# Nanobody edits against a PqqD family chaperone

The target was the PqqD family peptide modification chaperone of Nocardioides yefusunii.

Target sequence: MSNAADAPLPAAPAAGSGALSHSPDVAHTSVDPSGRHALVDLSSPSTPPRILAGPAAVIWECVDGSRDRAAVVAAVADEVGLSPDEVRDDVEGFVGELLGLGLLREGPA

Starting nanobody binder, numbered sequentially along the chain: QVQLVESGGGLVQAGGSLRLSCAASGRIRGIFIMGWFRQAPGKERESVAAIGWRSGNTHYADSVKGRFTISRDNSKNTVYLQMNSLKPEDTAVYYCAAEEWQGRGVNDYNIYWGQGTQVTVSS

A model of the two together, with the target as the first chain:
């Protein structure tokens, strides 16, 4: 829960349309069998680990290296049983936050 | 609201098997993960196994890997926990849980709990 409260959501980055991927500088591990993830930025060892749970964990898992932002929104919507319109703002906002923190990378169109 | 109804608990000899079921009903739209927790007397409730409702991805506690299998039946909105090679330390009340999201606020999701079913493994 605390990861989303650590900083305000950044403004959406300049339009990238390429595939999203987990940063190679981030180690992550499941912290229990409920699918939660602890993320550790190996390039910034003084930064505390971030815990992703619930929908945040689903979003992280849907970033598989092959999906652009729209495809991630669609994959999350499918996984949670909602429409893309119902989840788009929150998924894009959270992806933008993770991009701003360097936890995700976005490739060229 | 989501209702979860567990069944399948009981008394079994060590080495035996049980299959727990958890049927979800009500407004099941938005459920994205279901799973099983257990609580033995004097201990905290612990996660046992979970399955992504649509992905089918499974997660297990180390203490049950290789012995327990979680699965789902989409046509019945039901998840199952097949428990094989049961040990006395598996004795607990087993609770079904479901996590549900309405698509607003990444941190604003709900957890629903069943009433629990007793599993007792005698030596």

All structures and binding effects described here were computed, and none were measured.

## Round 1: p.Gly30Tyr, p.Gly103Pro, p.Asn107Asp

With p.Gly30Tyr, p.Gly103Pro and p.Asn107Asp, predicted affinity fell sharply from the starting design. In CDR1, Tyr30 packed on target Leu82, which glycine had only grazed. In CDR3, Gly103 had lain near target Leu82, Glu86, Val87 and Asp90, whereas Pro103 brushed only Asp90. Asp107 made little contact. Proline may have strained the loop, but the edits were not separated, and all were dropped.

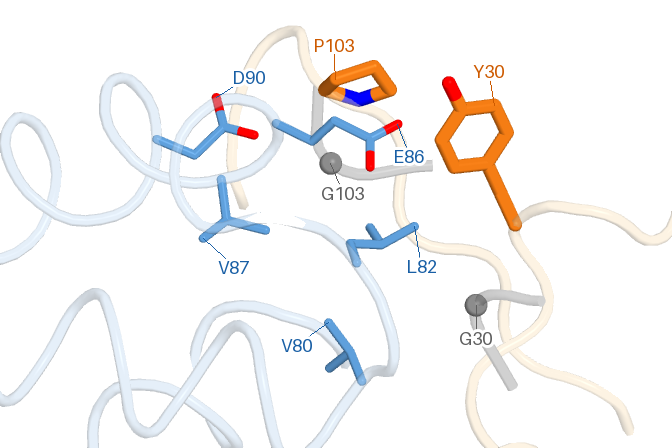
Edits p.Gly30Tyr and p.Gly103Pro near target Leu82, Glu86 and Asp90, with old side chains gray, new ones orange and target residues blue. In every panel, a dashed line is a polar contact in that particular model; a bond that most other predictions lack is treated as absent in the text.

## Round 2: p.Arg54Ser, p.Gly103Ser, p.Tyr109Thr

A quick pass on p.Arg54Ser, p.Gly103Ser and p.Tyr109Thr predicted much weaker binding. In CDR2, Ser54 kept arginine's hydrogen bond to the target's Glu79 backbone but lost Gly81. Ser103 hydrogen-bonded to target Asp90, while binder Gly105 stopped doing so. In CDR3, Tyr109 had covered target Ala53, Gly54 and Pro55, and the smaller threonine reached only Ala53. Either CDR3 loss could have mattered, and nothing was kept.

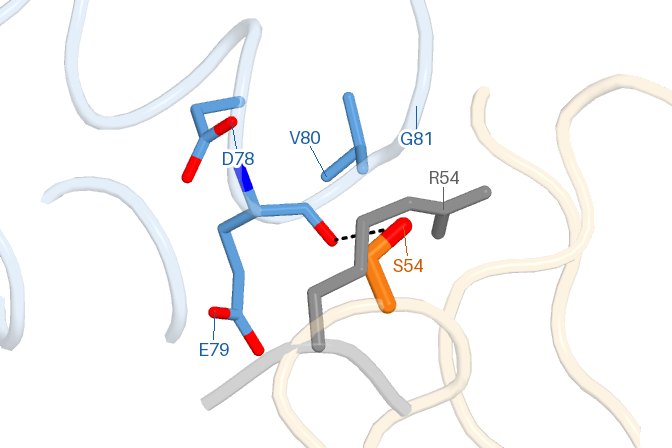
Edit p.Arg54Ser beside target Glu79 and Gly81.

## Round 3: p.Gly52Pro, p.Arg54Asn, p.Tyr109Pro

The p.Gly52Pro, p.Arg54Asn and p.Tyr109Pro variant showed reduced predicted binding and was discarded. CDR2 position 52 only skimmed target Glu79 with either residue, and Asn54 held Glu79 but lost Gly81. Pro109 had no stable contact, suggesting that the target's Ala53–Pro55 stretch favored a broad aromatic cover.

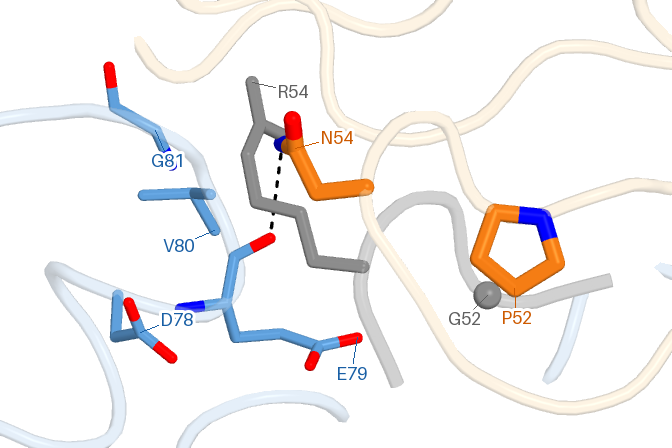
Edits p.Arg54Asn and p.Gly52Pro near target Glu79 and Gly81.

## Round 4: p.Gly52Asn, p.Trp101Tyr, p.Arg104Tyr

Binding was modelled for p.Gly52Asn, p.Trp101Tyr and p.Arg104Tyr, which together hurt it. CDR3 Trp101 had packed on target Pro55, Val80, Val87 and Asp90. Tyrosine gained Leu82 and a hydrogen bond to Asp90 but lost Val87, perhaps filling this hydrophobic site less well. Asn52 and Tyr104 made only glancing contacts. The starting design stayed in place.

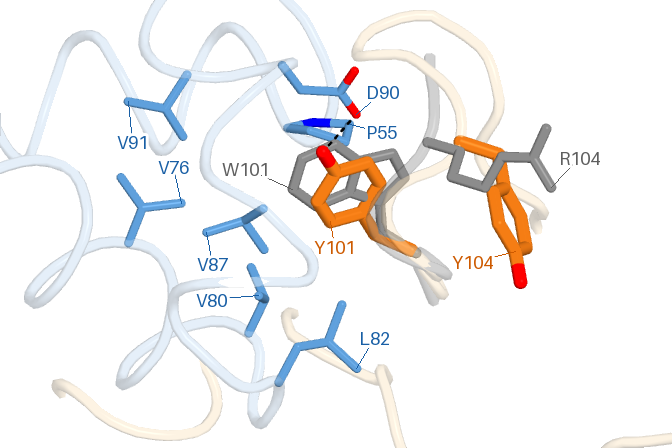
Edits p.Trp101Tyr and p.Arg104Tyr with target Pro55, Val80, Val87 and Asp90.

## Round 5: p.Phe32Tyr, p.Tyr109Phe

With p.Phe32Tyr and p.Tyr109Phe, predicted affinity stayed about where it was, and neither edit was kept. In CDR1, Tyr32 retained phenylalanine's packing on target Gly54, Val58 and Val80, though not Pro55. Phe109 preserved all of tyrosine's contacts, so the ring seemed to matter more than the hydroxyl.

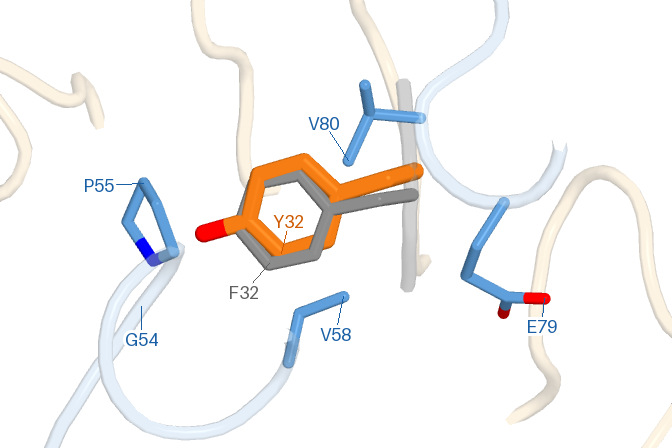
Edit p.Phe32Tyr with target Gly54, Pro55, Val58 and Val80.

## Round 6: p.Arg54Gln, p.Asn107Leu

On a quick pass, p.Arg54Gln with p.Asn107Leu looked binding-neutral in the model and was not adopted. Gln54 packed on target Asp78 and Glu79 without arginine's hydrogen bond to the Glu79 backbone, which suggested that bond was dispensable. Position 107 stayed clear of the target.

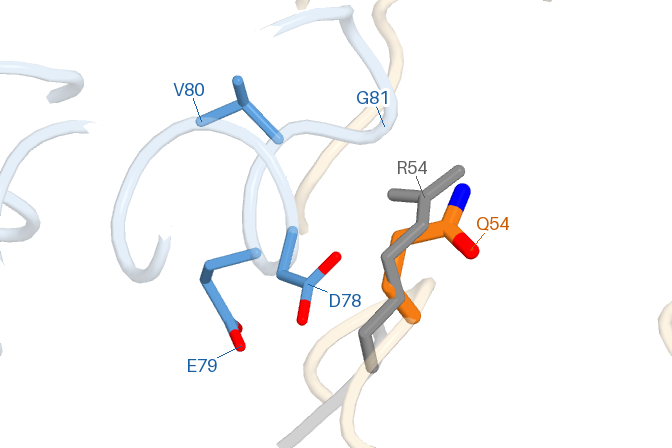
Edit p.Arg54Gln beside target Asp78 and Glu79.

## Round 7: p.Ile33Leu, p.Arg104Gly

The p.Ile33Leu and p.Arg104Gly variant showed improved predicted binding and became the best design so far. CDR1 position 33 brushed target Ser34 before and after. Arg104 had hardly reached target Asp90 despite their opposite charges, whereas Gly104 hydrogen-bonded to it through the backbone. Glycine's flexibility plausibly allowed that approach, although Leu33 may also have contributed.

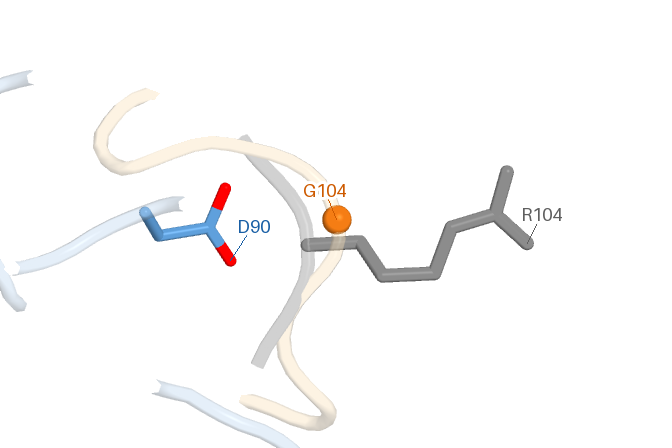
Edit p.Arg104Gly next to target Asp90.

## Round 8: p.Phe32Tyr, p.Asn107Phe

Binding was modelled for p.Phe32Tyr and p.Asn107Phe, which neither clearly helped nor hurt it. Tyr32 again kept target Gly54, Val58 and Val80 while losing Pro55. Phe107 reached toward target Ala56 and Phe94, unlike asparagine, but too lightly to pack. Neither was carried forward.

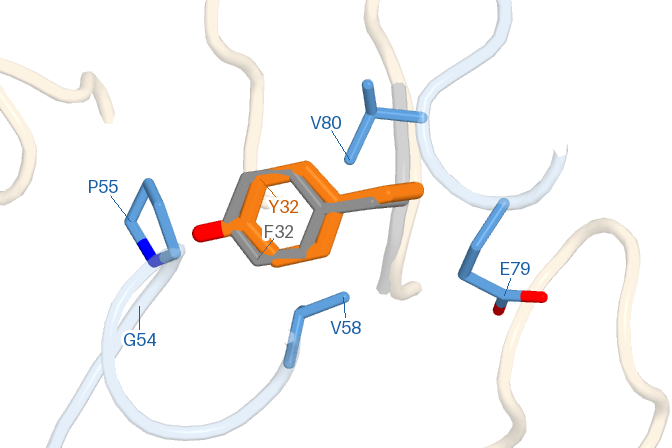
Edit p.Phe32Tyr near target Gly54, Pro55, Val58 and Val80.

## Round 9: p.Arg54Trp, p.Ser55Asn, p.Gly104Phe

With p.Arg54Trp, p.Ser55Asn and p.Gly104Phe, predicted affinity dropped steeply against the best design so far, and the set was rejected. Binder Arg54 and CDR2 neighbor Ser55 had hydrogen-bonded to target Glu79, and Gly104 to Asp90. Added bulk may have disturbed both polar sites, but the variant could not be placed reliably, so its contacts were unknown.

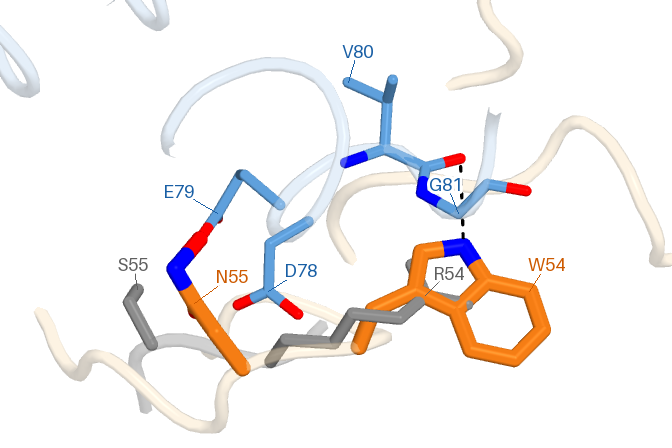
Edits p.Arg54Trp and p.Ser55Asn with target Asp78 to Gly81.

## Round 10: p.Phe32Met, p.Gly103Ser, p.Tyr109His

A quick pass on p.Phe32Met, p.Gly103Ser and p.Tyr109His predicted a large loss of binding. Met32 touched the same target residues as phenylalanine, Ser103 only grazed target Glu86 and Asp90, and His109 lost target Ala53. These modest shifts did not explain so large a drop, though flat, nonpolar rings may have suited the surface around target Pro55 better. All were dropped.

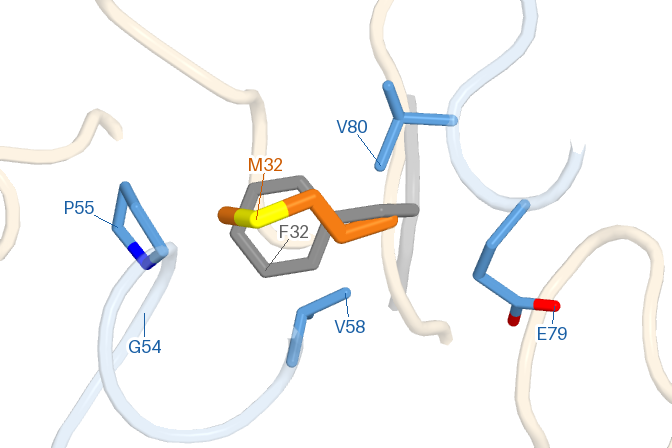
Edit p.Phe32Met with target Gly54, Pro55, Val58 and Val80.

## Round 11: p.Arg29Ile, p.Phe32Tyr, p.Gly103Asn

The p.Arg29Ile, p.Phe32Tyr and p.Gly103Asn variant showed reduced predicted binding and was set aside. CDR1 Arg29 had packed on target Leu82 and formed a salt bridge with Glu86, and isoleucine did neither. Asn103 gained packing and a hydrogen bond to the target's Glu86 backbone. Since Tyr32 behaved as in the neutral rounds, the lost charge pair was a plausible cause.

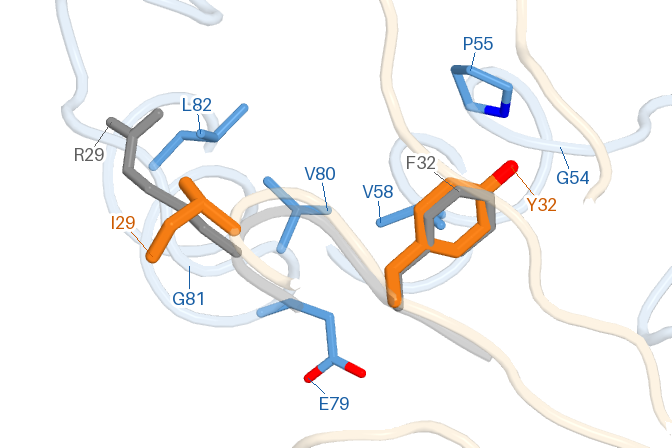
Edits p.Phe32Tyr and p.Arg29Ile with target Val58, Val80, Gly81 and Leu82.

## Round 12: p.Phe32Trp, p.Ser55Thr, p.Gly104Val

Binding was modelled for p.Phe32Trp, p.Ser55Thr and p.Gly104Val, which hurt it badly and left no dependable structure. Each edit enlarged a contacting residue: Phe32 against target Val58 and Val80, Ser55 at Glu79, and Gly104 at Asp90. Crowding or restrictive beta-branching may have been responsible. None was retained.

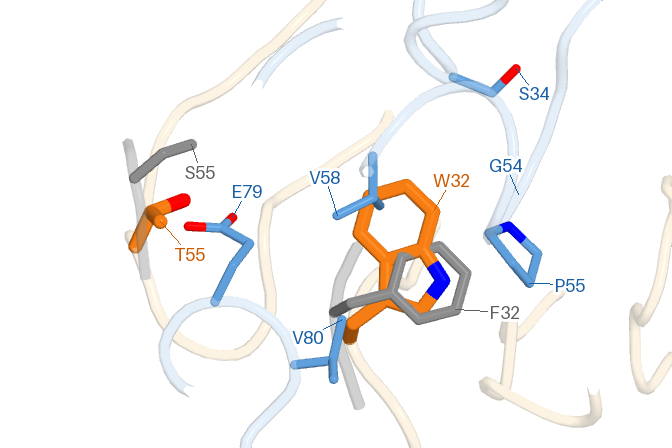
Edits p.Phe32Trp and p.Ser55Thr with target Pro55, Val58, Glu79 and Val80.

## Round 13: p.Phe32Tyr, p.Glu99Asp, p.Gly103Leu

With p.Phe32Tyr, p.Glu99Asp and p.Gly103Leu, predicted affinity rose, giving a new best design so far. In CDR3, Glu99 had only skimmed target Gly54, but the shorter Asp99 formed a salt bridge with target Arg36. Binder Leu33 and framework Phe37 also gained packing on that arginine. Leu103 packed on target Leu82, Glu86 and Val87, adding nonpolar surface that glycine lacked. Tyr32 kept phenylalanine's contacts and had appeared in neutral variants, so the other two edits were the likelier contributors.

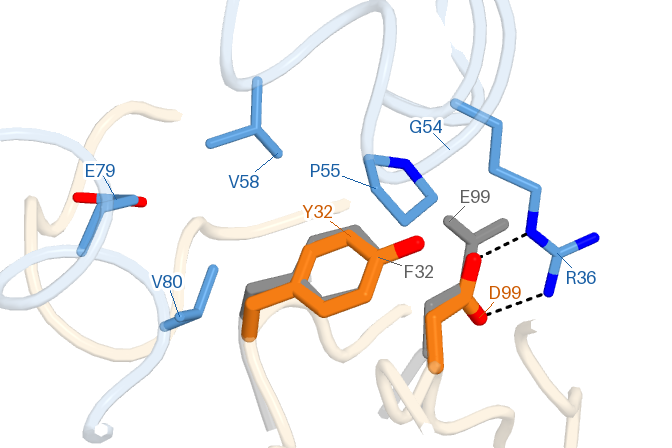
Edits p.Phe32Tyr and p.Glu99Asp with target Arg36, Pro55, Val58 and Val80.

## Round 14: p.Asp99Glu, p.Trp101Val, p.Val106Leu

On a quick pass, p.Asp99Glu, p.Trp101Val and p.Val106Leu seemed to hurt predicted binding greatly, and were rejected. Binder Asp99 had paired with target Arg36, Trp101 had filled the site around Val76, Val80 and Val87, and CDR3 Val106 had rested on Pro55, Ala56 and Phe94. Valine at 101 probably left a cavity, but no trustworthy binding mode emerged to support this.

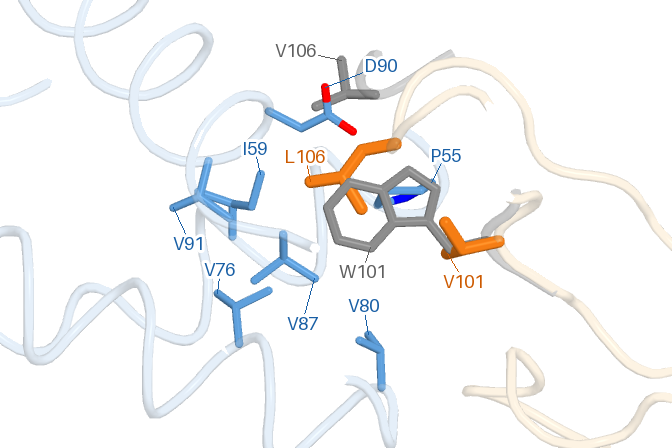
Edits p.Val106Leu and p.Trp101Val laid onto the earlier design's pose, with target Pro55, Val80, Val87 and Asp90.

## Round 15: p.Gly30Tyr, p.Leu33His, p.Gly105His

The p.Gly30Tyr, p.Leu33His and p.Gly105His variant showed reduced predicted binding and was not kept. Tyr30 packed on target Leu82 while binder Arg29 lost that contact. His33 traded leucine's packing on target Gly35 and Arg36 for a hydrogen bond to Glu79. His105 lost glycine's backbone bond to target Asp90. The new contacts apparently did not repay these losses.

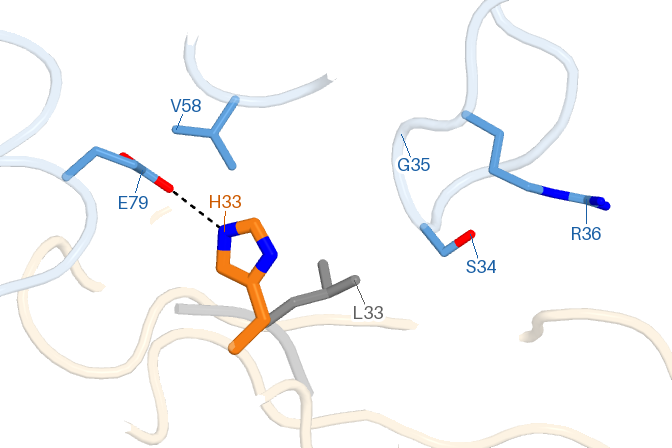
Edit p.Leu33His with target Gly35, Arg36 and Glu79.

## Round 16: p.Ile31Val, p.Asn107Phe, p.Ile111Thr

Binding was modelled for p.Ile31Val, p.Asn107Phe and p.Ile111Thr, which left it about the same and were not adopted. CDR1 position 31 remained marginal near target Val80, and Phe107 found no partner. In CDR3, Thr111 gave up isoleucine's packing on target Arg36, suggesting that this contact was secondary.

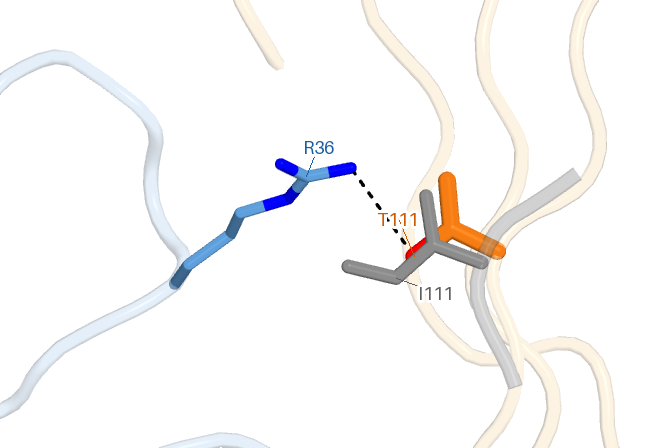
Edit p.Ile111Thr beside target Arg36.

## Round 17: p.Arg54Pro, p.Gly104Gln

With p.Arg54Pro and p.Gly104Gln, predicted affinity held roughly steady, and the best design so far stood. Pro54 lost packing on target Glu79, and Gln104 lost the backbone bond to Asp90. Binder Trp53 gained target Val31, Ala57 and Val58 while binder His59 lost Val31 and Pro33. This rearrangement may have compensated, and neither Arg54 nor Gly104 appeared indispensable.

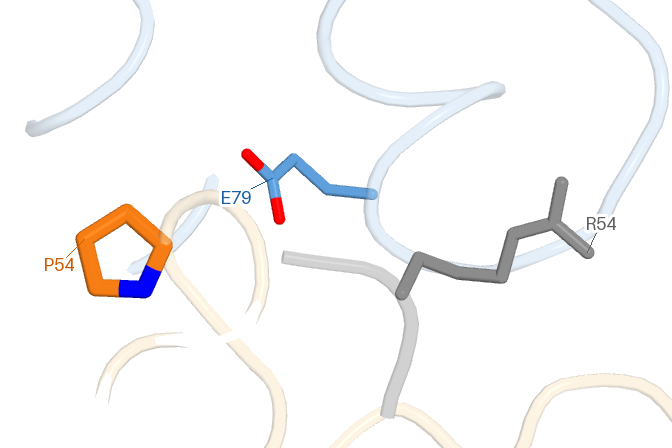
Edit p.Arg54Pro near target Glu79, with the old binder laid onto the new pose.

## Round 18: p.Leu33Glu, p.Gly105Phe

A quick pass on p.Leu33Glu and p.Gly105Phe predicted far weaker binding, with no credible placement on the target. Glutamate put a charge where leucine had packed on target Gly35 and Arg36, and phenylalanine added bulk where glycine's backbone had met Asp90. As in round 15, both positions changed together, so neither could be singled out. Both edits were dropped.

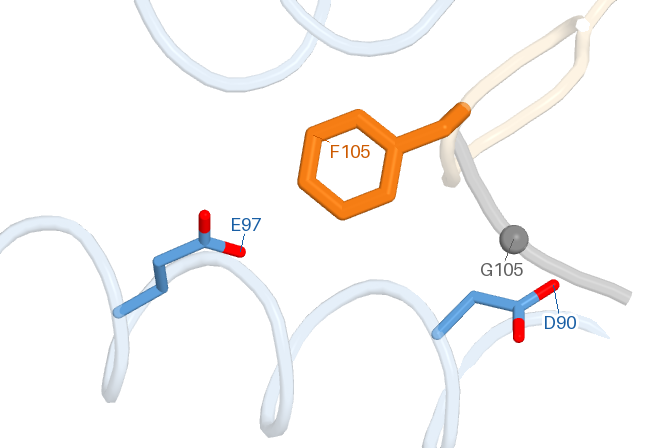
Edit p.Gly105Phe laid onto the earlier design's pose, with target Asp90 and Glu97.

## Round 19: p.Ile31Val, p.Glu100Gln, p.Gln102Lys

The p.Ile31Val, p.Glu100Gln and p.Gln102Lys variant showed improved predicted binding and was kept. Val31 still only brushed target Val80. In CDR3, Gln100 stayed out of contact, and Lys102 newly grazed target Asp90. Removing a negative charge and adding a positive one may have suited this acidic surface. Binder Trp101 also gained packing on target Val58, Ile59 and Leu82, but similar gains had accompanied weaker variants, so contacts alone did not explain the result.

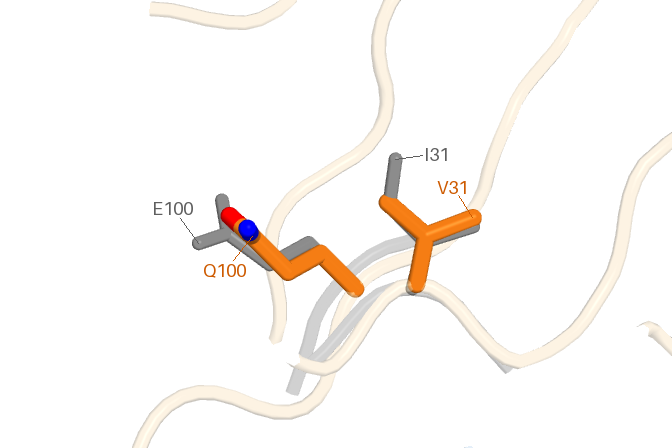
Edits p.Ile31Val and p.Glu100Gln, with no target residue close enough to be drawn.

## Final design

The round 19 design was the overall best, with a confidently modelled interface and far stronger predicted binding than the start. It carried p.Ile31Val, p.Phe32Tyr, p.Ile33Leu, p.Glu99Asp, p.Glu100Gln, p.Gln102Lys, p.Gly103Leu and p.Arg104Gly.

Final sequence: QVQLVESGGGLVQAGGSLRLSCAASGRIRGVYLMGWFRQAPGKERESVAAIGWRSGNTHYADSVKGRFTISRDNSKNTVYLQMNSLKPEDTAVYYCAADQWKLGGVNDYNIYWGQGTQVTVSS

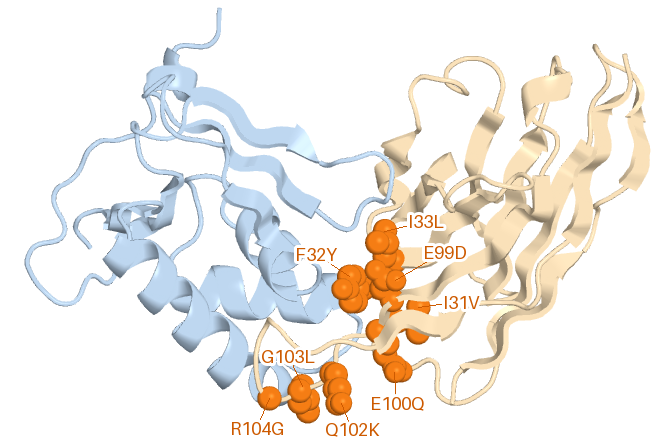
The whole final complex, with the target pale blue, the binder pale orange and side chains that differ from the start as orange spheres.

## What the target wants from a binder

The predictions favored a hydrophobic center. Binder Trp101 filled the site formed by target Pro55, Val58, Ile59, Val76, Val80, Leu82 and Val87, flanked by Val106 and Leu103. Phenylalanine or tyrosine at binder positions 32 and 109 covered the surface around target Gly54.

Around that center, they favored matched polar partners: binder Arg29 for target Glu86, Ser55 for Glu79, and the backbones of Gly104 and Gly105 for Asp90. Target Arg36 was met by binder Asp99, with Leu33 packed alongside. Binder positions 54, 107 and 111 tolerated some change.

Although edits were always tested in groups, the predictions argued against shrinking binder Trp101, replacing the benzene rings at 32 or 109, removing Arg29, enlarging Ser55 or Gly105, and placing polar residues at 33 or bulky hydrophobic ones at 104.